The binder covered a patch of β-strands and adjoining loops on a DUF721 domain-containing protein from Thermodesulfobacteriota, a surface where aliphatic side chains lay beside acidic and amide groups. Every structure and binding effect described here was predicted by computation, not measured.

Target sequence: MRQWKKIQEVLRAVIDISSAISTVMSRLKKLSDGHYVELLTFKKDRSIRIVKISDGELLVVESGYARERLQVAPDKLKTTLKKLIKKEFPRSNKLHLNFGEQPDS

Starting nanobody (VHH): QVQLQESGGGLVQAGGSLRLSCAGSGRLSDFYSVAWFRQAPGKEREFVSSIWKDDDFTVYRDSVKGRFTIARDNAANAVYLQMNSLKPEDTAVYYCAARRSPFSYSYWGQGTQVTVSS

Computed backbone of the complex, before any changes:
């Protein structure tokens, strides 16, 4: 009997931490409103999620050593990510990169 | 459910000014933000400006900075968009929107037409 695993299109990647900020910035340009880009530790126990509310409005959700939501202007995002990556991913070499539609809850 | 209604649109020559108003059936100061979006024919709806609940923090699309000003009047329960130095590319239907969720805009008005002639 052949077991058929459902092939799901998975919009995920593993990236080097050195590429994290540039990759996030590039993906946000193409991201639809109400969608997110998310960085997670390899074990997926800590994350930084960037929600695109609109072209001018970003919400950064920190879930790890701290649990915070930060309203961030697009031109301040790079600086904010540098601080949060150092804080939340201090020993990471690789990160998961995820995308998706942000749930309303 | 809160309902939003825009007013103040119209026809104006390039270089002119218009003031849009957004009124709500519920208290607008209770939302995380109230914003203006616009949509030109054949184009996707785009963000213009928002005013946020805390400290009346304002956000502007780069192409309107210095020309448009968003403001809130809590006594009138209204949000305004003052549009100066209007250009033909500002021609669009302007929508008021509000977000009660921290992540997305859920309440939308019907829109008001702004037409800027050359």
């Amino acid at each position: 009997m052949r077991q058929w695993k459902k092939i799901q299109e998975v919009l995920r990647a593993v990236i080097d931490i050195s590429s994290a900020i540039s990759t996030v910035m590039s993906r946000l340009k193409k991201l639809s409103d109400g969608h997110y880009v998310e960085l997670l530790t390899f074990k997926k126990d800590r994350s930084i999620r960037i929600v695109k509310i609109s072209d001018g409005e970003l919400l950064v959700v920190e879930s790890g050593y701290a649990r915070e939501r930060l309203q961030v202007a697009p031109d301040k995002l790079k600086t904010t990510l540098k601080k949060l990556i150092k804080k939340e991913f201090p020993r990471s070499n690789k990160l998961h990169l995820n995308f998706g539609e942000q749930p309303d809850s | 459910q809160v309902q939003l209604q825009e007013s103040g649109g119209g026809l104006v020559q390039a270089g002119g000014s218009l003031r849009l108003s957004c009124a709500g059936s519920g208290r607008l100061s209770d939302f995380y933000s109230v914003a203006w979006f616009r949509q030109a024919p054949g184009k996707e709806r785009e963000f213009v400006s928002s005013i946020w609940k805390d400290d009346d923090f304002t956000v502007y699309r780069d192409s309107v900075k210095g020309r448009f000003t968003i403001a809130r009047d809590n006594a009138a329960n209204a949000v305004y968009l003052q549009m100066n130095s209007l250009k033909p590319e500002d021609t669009a239907v302007y929508y008021c929107a509000a977000r009660r969720s921290p992540f997305s805009y859920s309440y939308w008005g019907q829109g008001t037409q702004v037409t800027v002639s050359s």

Numbering is sequential along each chain, and residues belong to the binder unless marked as the target's. Initially, S50, W52 and Y105 hydrogen-bonded to target E57, while framework residues F37 and F47 rested against target S54. Each trial was built on and compared with the reference, the best design so far.

In trial 1, W52N+V59Y+F103L was predicted to bind more tightly and became the reference. In CDR2, N52 exchanged tryptophan's hydrogen bond to target E57 for one to target Q71. Where valine had touched target G56, Y59 reached target Q71 and A73, bonding to the former's backbone. In CDR3, L103 left target V51 and L59, kept target Q102 and met target D104. R99 also gained a salt bridge with target E57. No single replacement could be credited.

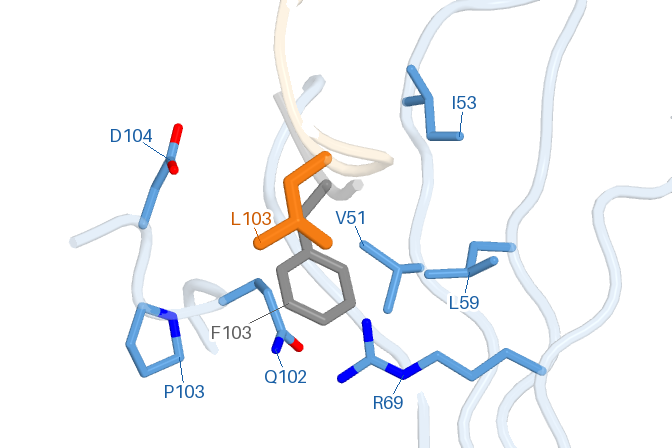
F103L near target V51, L59 and Q102, with the old side chain gray, the new one orange and target residues blue. The close-ups each come from a single predicted structure, whose polar contacts are dashed; only those that persist from model to model count as bonds in the text.

Trial 2, S50H+P102L, was predicted to bind far more weakly. S50 in CDR2 had hydrogen-bonded to target E57, and P102 in CDR3 had grazed target I53, L59 and R69. The variant had no reliable modelled placement, so crowding by the larger side chains was only a possibility.

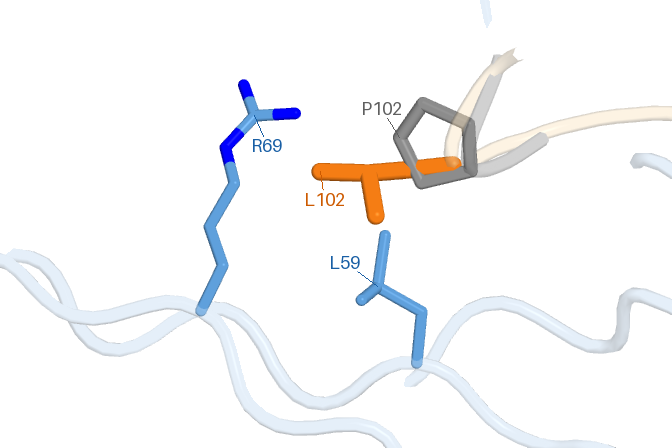
P102L beside target L59 and R69.

Y59L, in trial 3, left predicted binding about the same and was not kept. Leucine gave up the backbone hydrogen bond to target Q71 and settled against target E57 and V72, suggesting that new packing could offset tyrosine's lost contacts.

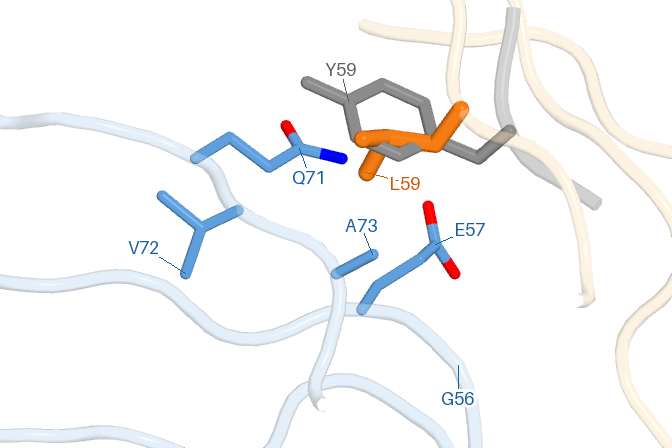
Y59L among target E57, Q71, V72 and A73.

For trial 4, S33Y+Y59S+R99L, the prediction was much weaker binding. S33 in CDR1 had only brushed target E57, but Y59 had held target Q71, and R99 in CDR3 had engaged target I53, E57 and Q71. No dependable complex emerged; removing a positive charge beside the glutamate plausibly contributed.

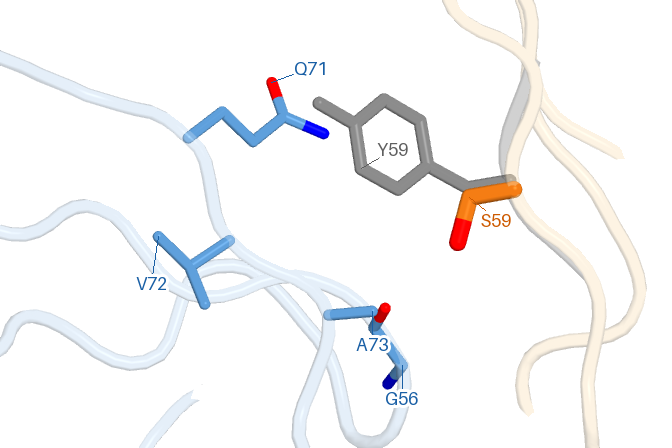
Y59S laid onto the reference's pose, near target Q71 and A73.

Trial 5 combined Y59T+P102F+S104K and was predicted to bind more weakly. T59 retreated from target Q71 and A73 to target G56, while F102 made only the glancing contacts proline had. In CDR3, K104 lost serine's hydrogen bond to target D104 and scarcely touched it. Opposite charges did not guarantee a salt bridge.

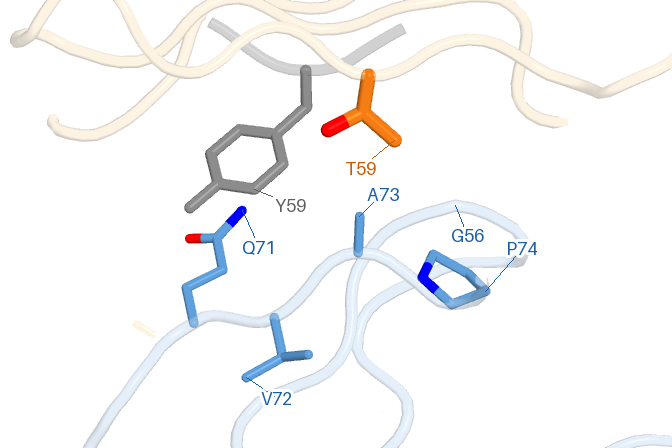
Y59T with target G56, Q71 and A73.

S33T+R99K+L103G, trial 6, was predicted to bind far more weakly. Lysine kept arginine's charge without its branched hydrogen-bonding group, and glycine removed the side chain lying against target Q102 and D104. Either might have mattered, as might T33, but the model gave no trustworthy arrangement to inspect.

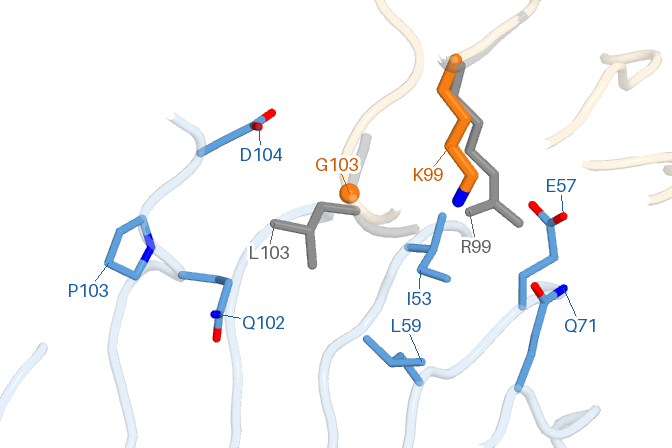
L103G and R99K laid onto the reference's pose, near target E57, Q71, Q102 and D104.

With S104R in trial 7, the nanobody was predicted to bind more tightly, and this became the reference. Serine had hydrogen-bonded to target D104; arginine packed against it, formed a salt bridge with it and bonded to the backbone of target Q102. Its long reach and multiple donors probably suited this acidic loop.

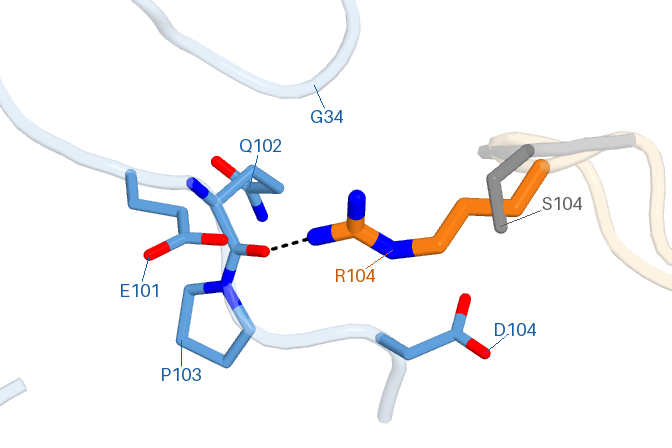
S104R beside target E101, Q102 and D104.

Trial 8, S50N+S101K, was predicted to bind more weakly. N50 kept the bond to target E57 and added one to target Q71, while K101 in CDR3 leaned on target D104, which serine had only skimmed. However, Y59 lost its backbone bond to target Q71 and its contact with target A73, and F47 left target S54. These losses may have outweighed the gains.

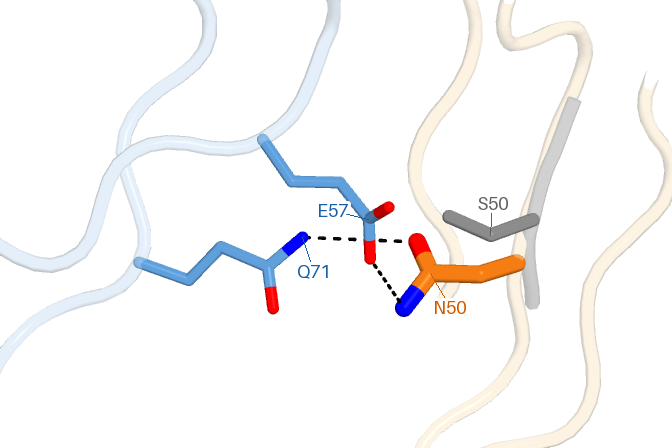
S50N with target E57 and Q71.

Far weaker binding was predicted for S33M+N52F+L103F in trial 9. Phenylalanine could not reproduce N52's hydrogen bond to target Q71, and F103 added bulk where leucine had met target V51, Q102 and D104. Without a credible placement, the cause remained unresolved.

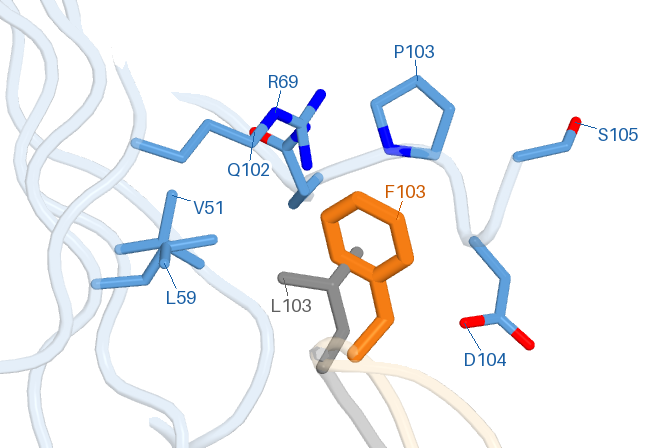
L103F laid onto the reference's pose, near target V51, Q102 and D104.

Trial 10, P102A, made little difference to predicted binding, and the reference stood. Both residues only grazed target I53, L59 and R69, so the proline ring seemed dispensable in this setting.

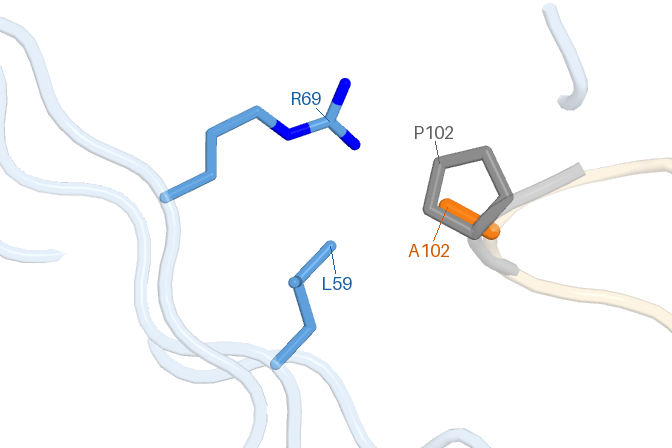
P102A beside target L59 and R69.

In trial 11, N52S+Y105H was predicted to bind much more weakly. N52 had hydrogen-bonded to target Q71, and Y105 in CDR3 to target E57. Serine may have been too short for its partner, but the variant's position was too uncertain to tell.

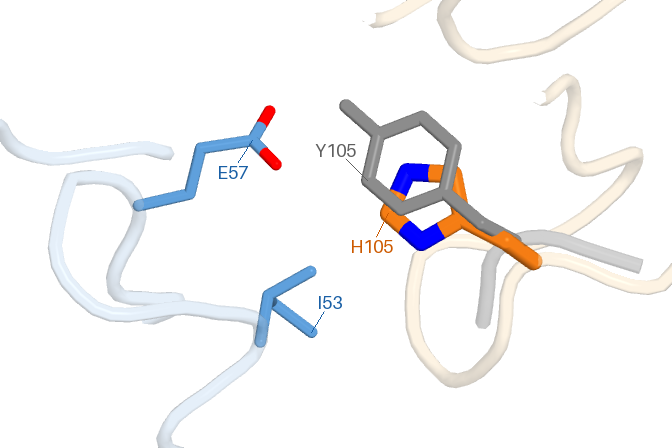
Y105H near target I53 and E57.

Trial 12, D54K+Y105V, was predicted to bind more tightly and became the reference. Position 54 in CDR2 made no stable contact before or after, and V105 gave up tyrosine's hold on target E57, so direct contacts did not explain the gain. Elsewhere, Y32 bonded to target Q71, Y59 met target E57 and P102 packed against target I53. A repulsion between D62 and target D75 disappeared, though so did R61's salt bridge with target D55. A subtle repositioning, or a more positive binder facing an acidic surface, might have helped.

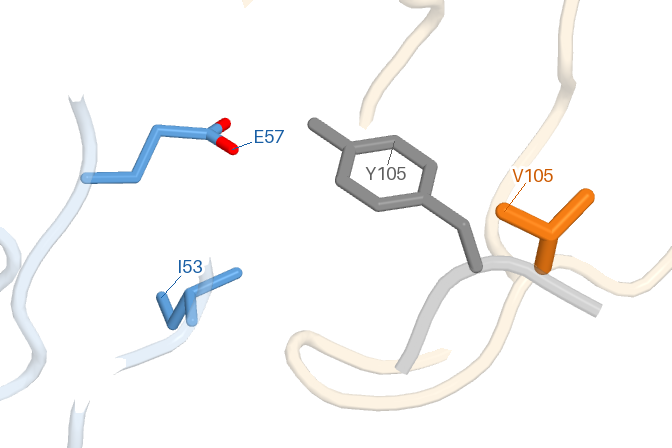
Y105V near target I53 and E57.

N52A+Y59I+P102I, trial 13, was predicted to bind far more weakly. A52 and I59 both lost their hydrogen bonds to target Q71. I102 added contact with that glutamine, but L103 came away from target V51 and I53. The new contacts apparently could not repay these combined losses.

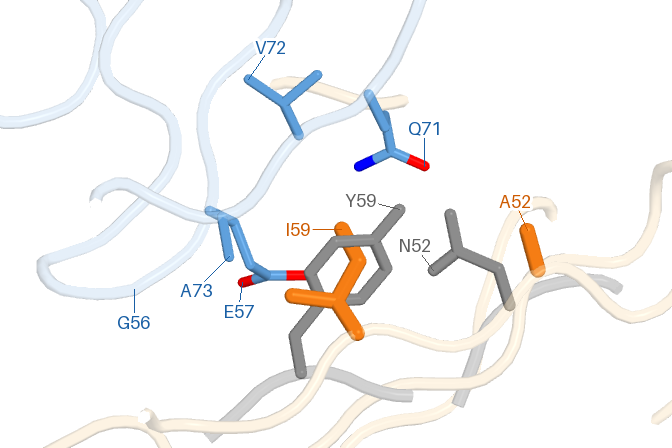
Y59I and N52A with target E57, Q71 and A73.

Trial 14 introduced R99W+R104N, and predicted binding was much weaker. The arginines had formed salt bridges with target E57 and D104, respectively. No reliable complex was obtained, consistent with a need for charge pairing, although the two replacements were not separated.

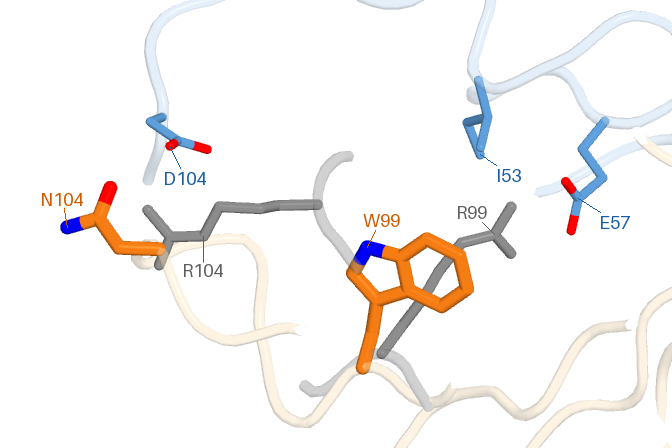
R99W and R104N laid onto the reference's pose, near target I53, E57 and D104.

In trial 15, P102A+L103F was predicted to bind far more weakly. A102 lost contact with target L59, while F103 added it to leucine's contacts with target V51, I53 and Q102. That exchange hardly explained the drop. Alanine's earlier neutrality cast suspicion on F103, although proline was packed more closely in this reference.

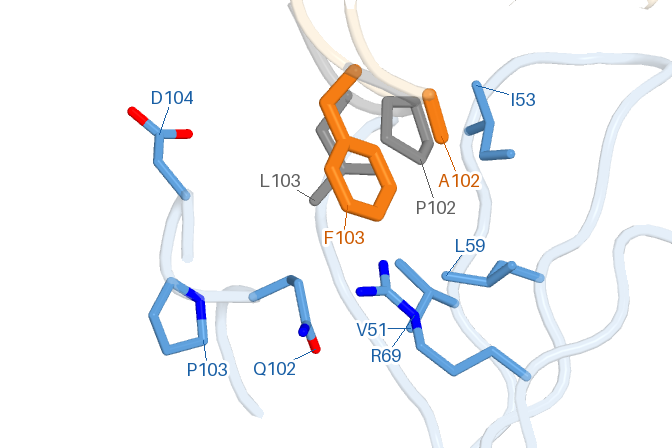
L103F and P102A among target V51, I53, L59 and Q102.

Trial 16, P102F+L103F, was also predicted to bind far more weakly. F102 traded target I53 for target R69, and F103 lost target V51. The adjacent rings perhaps fitted this aliphatic patch less well than proline and leucine.

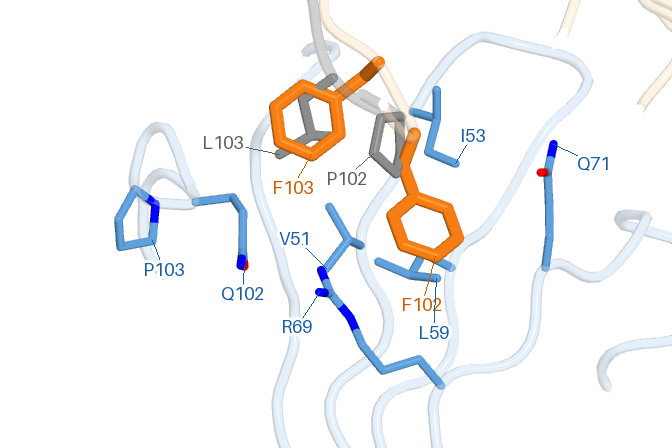
L103F and P102F among target V51, I53, L59 and R69.

The best design was therefore that of trial 12, carrying W52N+D54K+V59Y+F103L+S104R+Y105V. It was predicted to bind far more tightly than the starting nanobody, with a confidently modelled interface.

Final sequence: QVQLQESGGGLVQAGGSLRLSCAGSGRLSDFYSVAWFRQAPGKEREFVSSINKKDDFTYYRDSVKGRFTIARDNAANAVYLQMNSLKPEDTAVYYCAARRSPLRVSYWGQGTQVTVSS

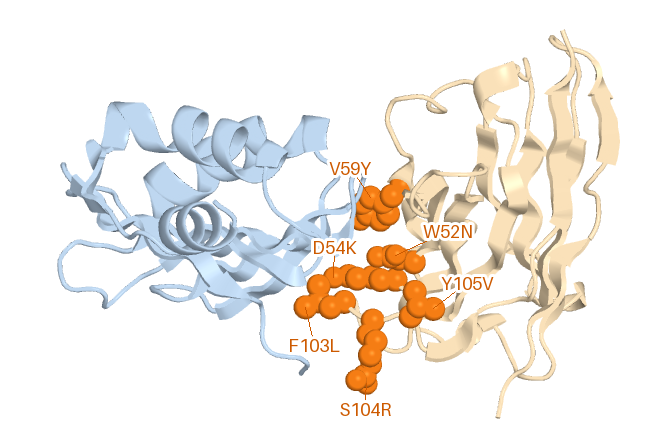
The final complex, with the target pale blue, the binder pale orange and side chains that differ from the start as orange spheres.

Overall, the predictions favored positive partners for the target's acids: R99 for target E57, K65 for target D75, and R104, the only improvement isolated on its own, for target D104. They favored small polar side chains at 50 and 52, with serine bonding to target E57 and asparagine joining Y32 and Y59 around target Q71. Packing came from F47 over target S54, G56 and E57, and from P102 and L103 over target V51, I53 and L59. Leucine at 59 and alanine at 102 were tolerated in earlier references, and position 105 needed no steady contact. The changes to avoid, all inferred from combined replacements, were removing either arginine, enlarging S50, replacing N52, and placing bulkier residues at 102 or phenylalanine at 103.